Side-chain preferences of a minibinder against a Streptomyces DUF4873 domain-containing protein

A phenylalanine on a helix is the most distinctive residue of the site examined here, on a DUF4873 domain-containing protein from Streptomyces. Alanines and a leucine extend the nonpolar surface around its ring, and charged residues lie nearby. The binder is a three-helix minibinder of 72 residues. All structures and binding effects described here are computed, and none has been measured.

Target sequence: MTTYQGPVTVVADDVDVTMQADLSVAKEGHWGGRLSDYEDADMFKVLASDSALMRLPDGKQGRFVLEGKLAPGQTAMGVLGSGPAPF

Starting design: SKEVTDKAVYAKTENKAEISDYYLRMLAGELTEQEVIEKVEVVVRGTVPGLSLLELKQVVAVIMKILKKLYN

Predicted complex (target, then binder):
């Protein structure tokens, strides 16, 4: 199982911000995880966008969609990756 | 539409708890979607001055898009 914990750059439309990521690859090769340590306004801009890309420190990139939060007060945002894992 | 998105993000950010509460009450069956839209319109008008009716509707639509993704 491949995992990544650390900073990522999230790019969506005119947003380019660093967040903390906790990512893993499932047995079927799908990847996902959670984003945290973001400002609300930045995340709202990502949520308003139709596409999002994350860039890891080594320059690898992956497309993803946000899964959302189910309850107020949660700070982590769910991530579902598209295509190959960038880690 | 960047201007609309920026205004929507600003309004949601300035009224984070209130706007989220309306949406969560919709998910709980306490408010209809139209009632939430109307309540959010009031908040946006009070937060972002000078919006035309068309701009107001557009801004609220982006806020509803954000809420749907945030709490899905």
């Amino acid at each position: 199982m491949t995992t990544y914990q650390g900073p990522v750059t999230v790019v969506a439309d005119d947003v380019d911000v660093t967040m903390q990521a906790d990512l893993s690859v499932a047995k079927e090769g799908h990847w996902g995880g959670r984003l945290s340590d973001y400002e609300d306004a930045d995340m709202f801009k990502v949520l308003a966008s139709d596409s999002a890309l994350m860039r890891l420190p080594d320059g690898k990139q992956g497309r993803f969609v946000l899964e959302g939060k189910l309850a107020p007060g949660q700070t982590a945002m769910g991530v579902l990756g598209s295509g190959p894992a960038p880690f | 539409s960047k201007e609309v998105t920026d205004k929507a993000v600003y309004a949601k950010t300035e009224n984070k708890a209130e706007i989220s509460d309306y949406y969560l009450r919709m998910l709980a069956g306490e408010l209809t979607e139209q009632e939430v839209i109307e309540k959010v319109e009031v908040v946006v008008r009070g937060t972002v001055p000078g919006l035309s009716l068309l701009e107001l509707k557009q801004v609220v639509a982006v806020i509803m898009k954000i809420l749907k993704k945030l709490y899905n």

In the starting model, the binder's first helix sets Val9 and Lys12 against target Phe44, while its Lys2 and Lys16 form salt bridges with target Asp14 and Asp40, respectively. From the third helix, binder Ile66 rests on target Phe44, Leu47 and Ala48, and binder Lys65, Lys69 and Leu70 hydrogen-bond to the target backbone. Every substitution below is made in the binder.

1. The mutant changing lysine 16 to histidine and asparagine 72 to arginine is predicted to underperform the starting design. His16 lies against target Phe44 but gives up the salt bridge to Asp40, plausibly because histidine is shorter and mostly uncharged. Terminal residue 72 only grazes the target in either form. The bridge from binder Lys2 to target Asp14 also disappears, and the starting design is retained.

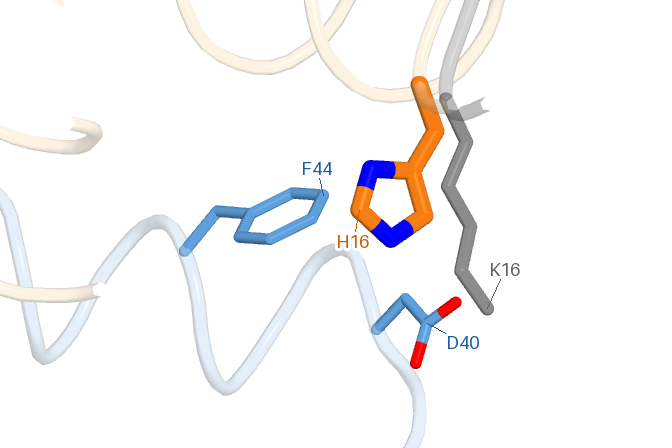
Lysine 16 to histidine beside target Asp40 and Phe44, with the old side chain in gray, the new one in orange and target residues in blue. Dashes in these pictures mark polar contacts in a single prediction; the text counts only contacts that most of the models share.

2. With lysine 69 to leucine, leucine 70 to glycine and tyrosine 71 to glutamate, the binder is predicted to bind far less tightly. Binder Lys69 had hydrogen-bonded to the backbone of target Leu47 and Ser49, and binder Leu70 had leaned on Leu47, whereas Tyr71 hardly met the target. The mutant cannot be placed reliably, so it is only an inference that losing the amine and the leucine side chain unseats the third helix.

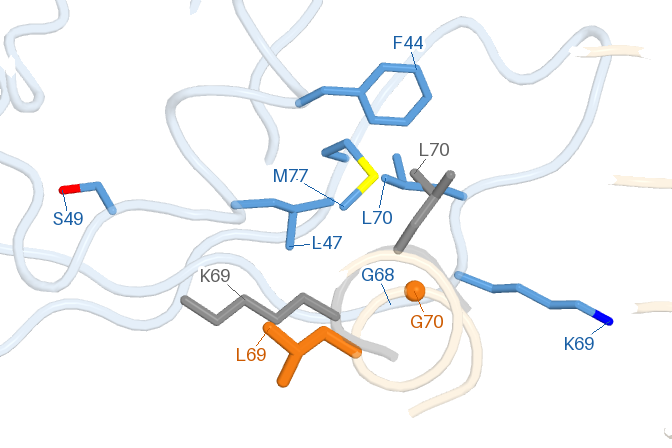
Leucine 70 to glycine and lysine 69 to leucine, with target residues including Phe44, Leu47 and Ser49.

3. For lysine 12 to leucine, valine 42 to proline and lysine 65 to isoleucine, the computed binding verdict is favorable. Leu12 keeps the contact with target Phe44, which binder Lys16 now also reaches, and a fully nonpolar neighbor may suit that ring better. Ile65 gives up the lysine's bonds to target Ala48 and Asp50, suggesting that these are dispensable, and residue 42, in the second helix, has no lasting contact before or after. No substitution can be credited alone, and all three are carried forward.

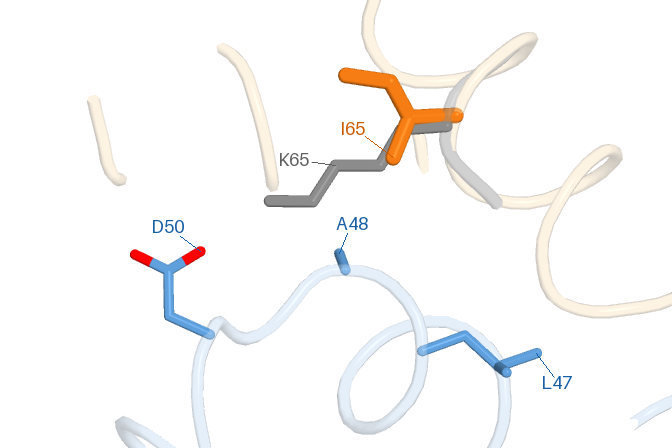
Lysine 65 to isoleucine, with target Leu47, Ala48 and Asp50.

4. On changing tyrosine 10 to lysine and valine 40 to threonine, predicted binding improves over the best design so far. Neither position, in the first and second helices respectively, holds a steady contact in either form. Binder Lys16 now lies near the like charge of target Lys69, and binder Leu70 leaves target Met77, but these shifts do not explain the gain. Both substitutions are kept.

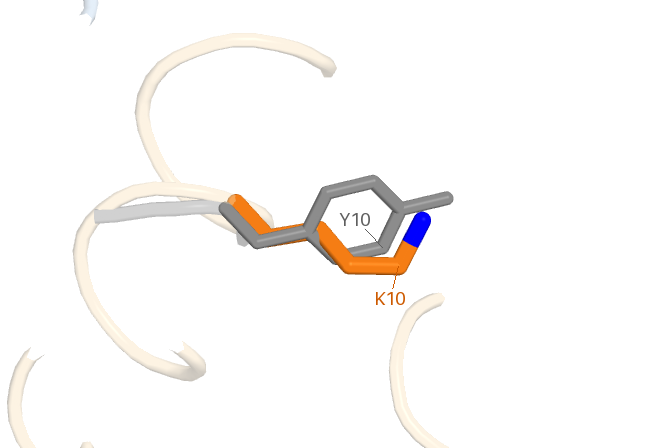
Tyrosine 10 to lysine, with no target residue near enough to be drawn.

5. Valine 9 to tryptophan, threonine 13 to methionine and asparagine 72 to leucine amount to a large downgrade in modelled binding. In the best design so far, Val9 fits against target Ala41, Phe44 and Lys45, Thr13 touches Phe44, and Asn72 hydrogen-bonds to the backbone of target Glu67. No dependable arrangement emerges for the mutant. The larger side chains may crowd the target helix, and a leucine side chain cannot form hydrogen bonds.

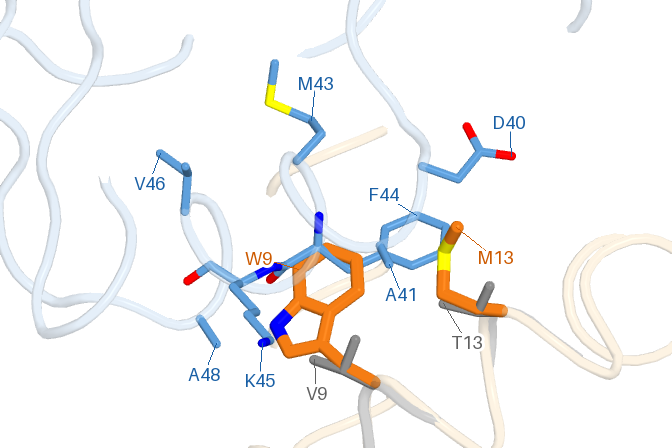
Valine 9 to tryptophan and threonine 13 to methionine, laid onto the earlier design's pose near target Ala41, Phe44 and Lys45.

6. The predicted affinity of the mutant with alanine 17 to arginine and proline 42 to valine is lower than that of the best design so far. Neither position engages the target before or after. Elsewhere, binder Leu70 and Tyr71 meet target Leu70, while binder Asn72 loses its hydrogen bond to target Glu67, so the effect may be indirect.

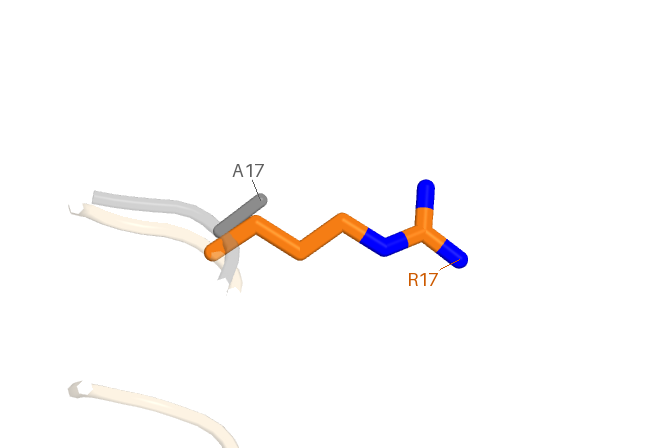
Alanine 17 to arginine, with no target residue close enough to show.

7. The combination of lysine 2 to glycine, leucine 12 to glutamate and leucine 70 to valine is predicted to fall far short of the best design so far. Its position on the target is uncertain. Glycine cannot keep the salt bridge to target Asp14, glutamate would put a charge against target Phe44, and valine has less reach toward target Leu47. Any of these could contribute.

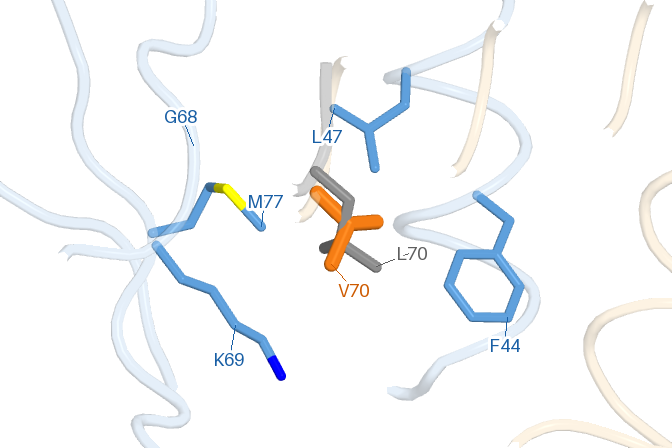
Leucine 70 to valine, laid onto the earlier design's pose near target Phe44, Leu47 and Lys69.

8. With lysine 16 to phenylalanine, aspartate 21 to glutamate and glutamine 34 to glutamate, the binder is expected to hold the target much less tightly. Phe16 lies against target Phe44 and Leu70 but cannot pair with Asp40, and the binder's hydrogen bonds to the backbone of target Lys69 and Glu67 are lost. Residues 21 and 34 stay off the interface. The new nonpolar contact seemingly fails to repay the lost polar ones.

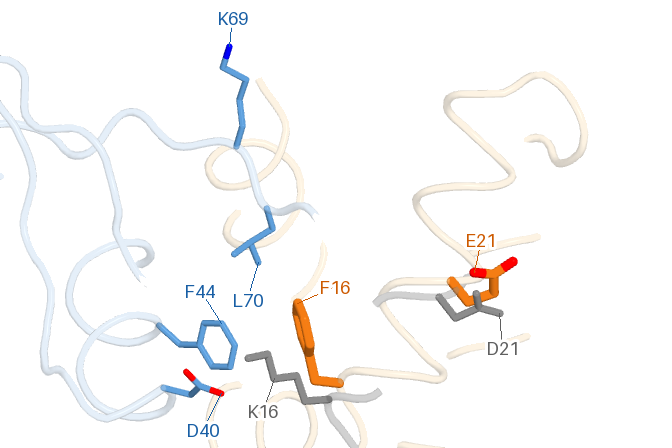
Lysine 16 to phenylalanine and aspartate 21 to glutamate, with target Asp40, Phe44, Lys69 and Leu70.

9. For lysine 16 to tryptophan, aspartate 21 to glutamate and proline 42 to valine, the predicted verdict on binding is strongly unfavorable. Trp16 touches target Phe44 without the bridge to Asp40, and the other two positions make no stable contact. Binder Thr13 leaves Phe44 and binder Leu70 loses its backbone bond to target Lys69, suggesting that the bulky indole may shift the interface.

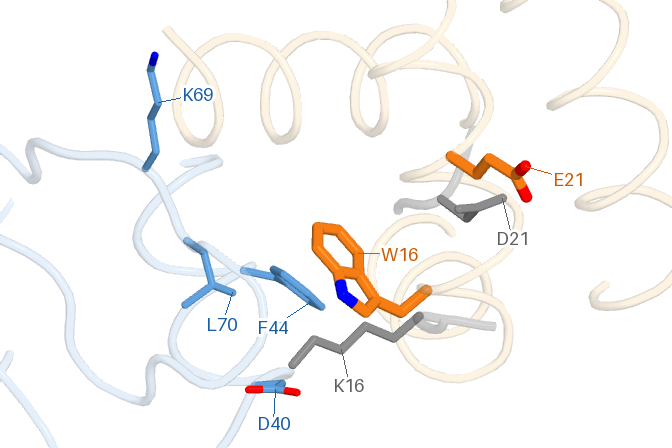
Lysine 16 to tryptophan and aspartate 21 to glutamate, with target Asp40, Phe44, Lys69 and Leu70.

10. On changing threonine 13 to valine, lysine 16 to phenylalanine and proline 49 to lysine, computed binding suffers greatly. Val13 extends its contact from target Phe44 to Asp40 and Ala41, and binder Asp6 gains a salt bridge to target Lys45, while loop residue 49 remains unengaged. Phe16 again forfeits the bridge to Asp40, a loss that may outweigh these additions.

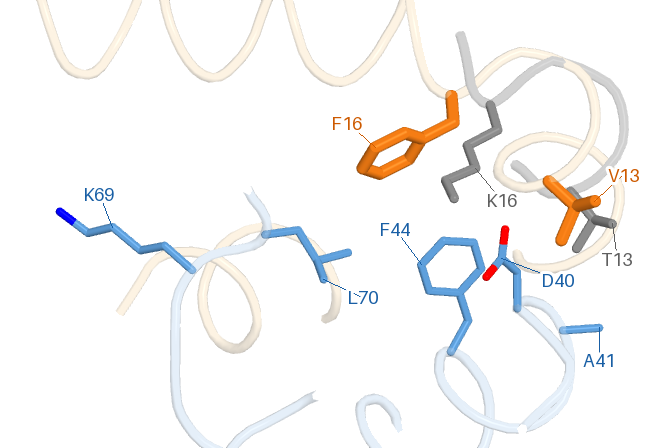
Lysine 16 to phenylalanine and threonine 13 to valine, with target residues including Asp40, Ala41 and Phe44.

11. Lysine 2 to arginine, threonine 13 to isoleucine and isoleucine 66 to glutamine together represent a large predicted downgrade to binding. No trustworthy complex results. Arginine preserves the charge facing target Asp14, so the likelier causes are a polar glutamine on the patch of target Phe44, Leu47 and Ala48, or extra bulk where Thr13 met Phe44.

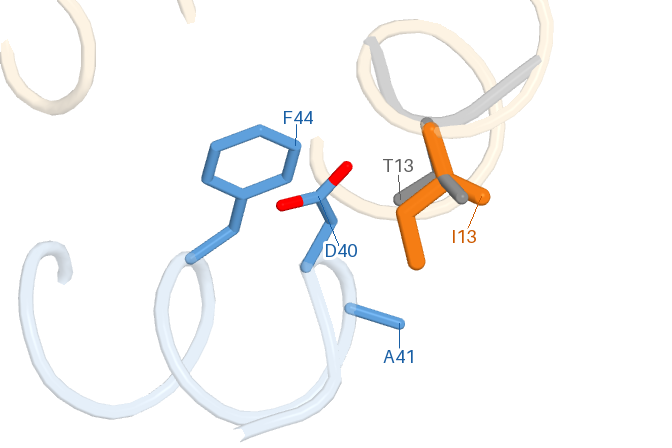
Threonine 13 to isoleucine, laid onto the earlier design's pose beside target Asp40, Ala41 and Phe44.

12. The modelled affinity of the mutant with leucine 70 to phenylalanine and asparagine 72 to aspartate is far lower than that of the best design so far. Phe70 keeps contact with target Leu47 and Lys69 and adds Met43 and Phe44, yet binder Val9 leaves target Ala41 and binder Thr13 leaves Phe44, as if the ring displaced the first helix. Asp72 lets go of target Glu67, perhaps through charge repulsion.

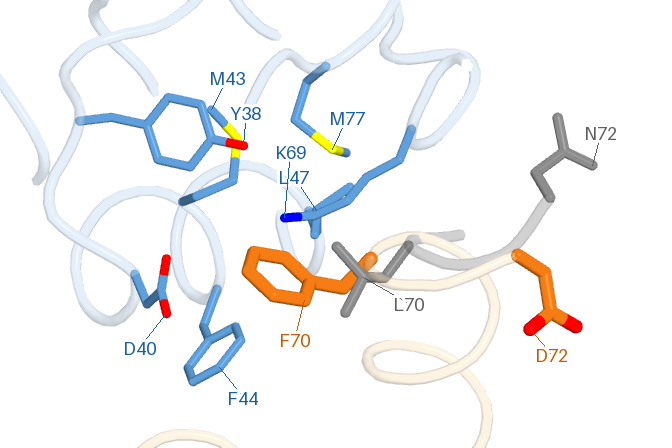
Leucine 70 to phenylalanine and asparagine 72 to aspartate, with target residues including Met43, Phe44, Leu47 and Lys69.

13. The pairing of lysine 16 to tryptophan with glutamate 33 to lysine is predicted to underperform the best design so far by a wide margin. Trp16 keeps target Phe44 but loses Asp40, and binder Thr13 again slips off Phe44. Residue 33 has no regular contact. The recurrence with a different companion substitution points toward position 16 as the cause.

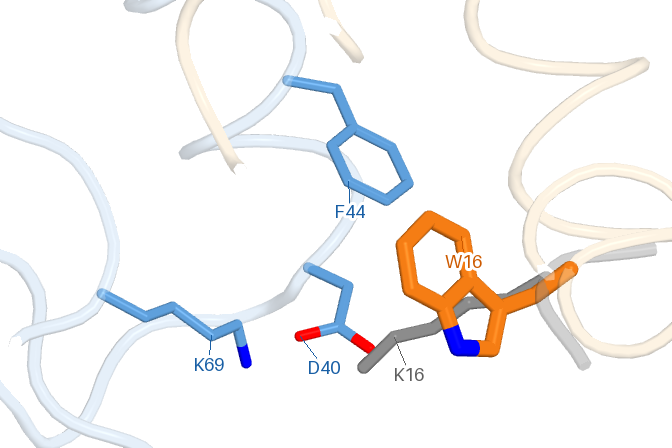
Lysine 16 to tryptophan, with target Asp40, Phe44 and Lys69.

14. With lysine 16 to threonine and valine 62 to phenylalanine, the binder is computed to bind much more weakly. Phe62, in the third helix, settles on target Ala48, which valine only brushed, but binder Lys69 loses its bond to target Ser49. Thr16 touches target Phe44 and loses Asp40. Since a small residue fares poorly here too, missing charge seems a better common explanation than bulk.

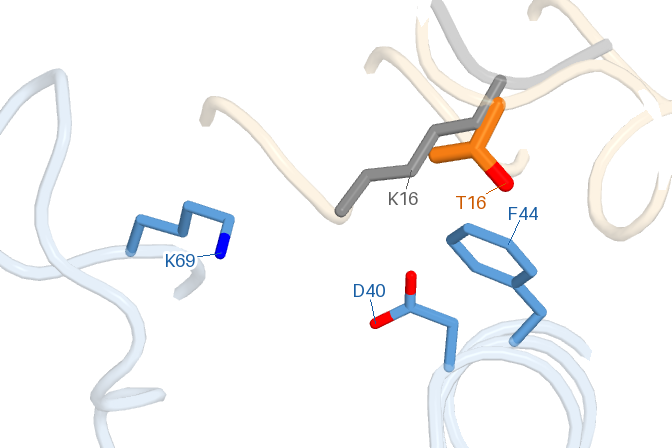
Lysine 16 to threonine, with target Asp40, Phe44 and Lys69.

15. For threonine 13 to isoleucine, leucine 24 to phenylalanine and leucine 70 to serine, the modelled binding verdict is very unfavorable. The binder finds no well-defined placement. Serine is probably too small and polar to replace leucine against target Leu47, though the changes at Thr13, on target Phe44, and Leu24, which skimmed target Pro72, may contribute.

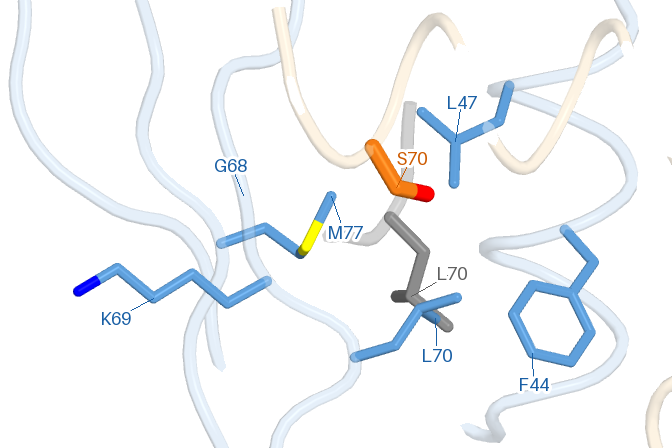
Leucine 70 to serine, with target residues including Phe44, Leu47, Lys69 and Met77.

16. On changing alanine 17 to arginine and valine 59 to isoleucine, predicted binding suffers. Neither position contacts the target consistently before or after, and a new contact between binder Leu70 and target Met77 does not explain the decline. Arg17 is shared with mutant 6, which makes it suspect, although it is never tested alone.

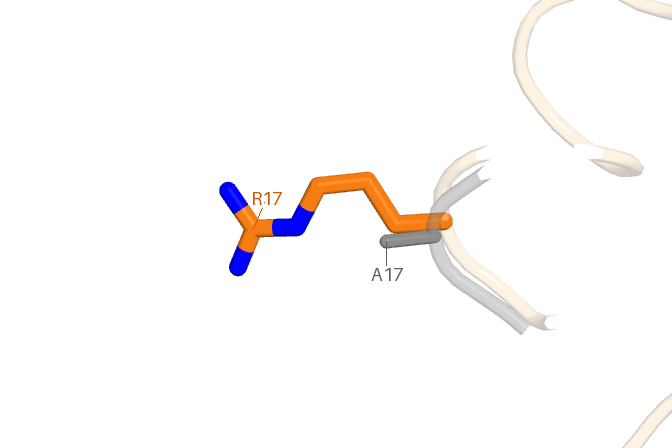
Alanine 17 to arginine, with no target residue near enough to appear.

17. Lysine 16 to histidine, isoleucine 66 to leucine and leucine 70 to glutamate constitute a large downgrade in expected binding. The complex is too uncertain for new contacts to be read. Histidine presumably sacrifices the bridge to target Asp40, leucine alters the fit on Phe44 and Ala48, and glutamate brings a charge to nonpolar target Leu47.

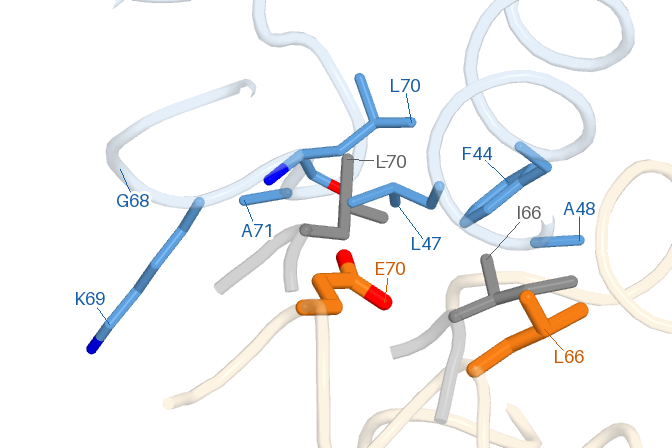
Leucine 70 to glutamate and isoleucine 66 to leucine, with target residues including Phe44, Leu47, Ala48 and Lys69.

The best design overall is mutant 4, which carries tyrosine 10 to lysine, lysine 12 to leucine, valine 40 to threonine, valine 42 to proline and lysine 65 to isoleucine. It is predicted to bind far better than the starting design, and its interface is modelled with confidence.

Final design: SKEVTDKAVKALTENKAEISDYYLRMLAGELTEQEVIEKTEPVVRGTVPGLSLLELKQVVAVIMIILKKLYN

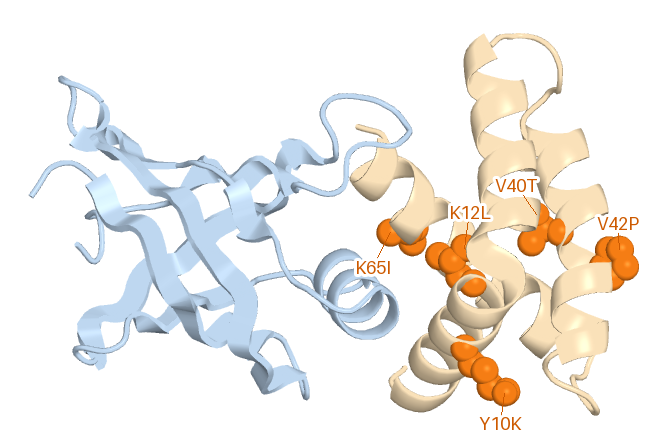
The whole final complex, with the target in pale blue, the binder in pale orange and side chains that differ from the start as orange spheres.

The predictions favor a binder that covers target Phe44, Leu47 and Ala48 with modestly sized, mostly aliphatic side chains: Val9, Leu12 and Thr13 on the first helix, and Ile66 and Leu70 on the third. Around this patch they favor polar partners, most clearly binder Lys16 opposite target Asp40. The preferred interface also pairs binder Lys2 with target Asp14 and bonds binder Lys69, Leu70 and Asn72 to the target backbone. Binder Lys10, Thr40, Pro42 and Ile65 accompany the gains without steady contacts to account for them.

The predictions disfavor mutants that remove the charge at binder position 16, enlarge positions 9 and 13, put acidic or other polar groups at 66 or 70, place glutamate at 12 or arginine at 17, or change the size of Leu70. Because the substitutions always come in groups, each preference remains an inference. Taken together, they suggest that additional nonpolar contact is a poor trade when it costs the salt bridge to target Asp40 or the hydrogen bonds to the target backbone.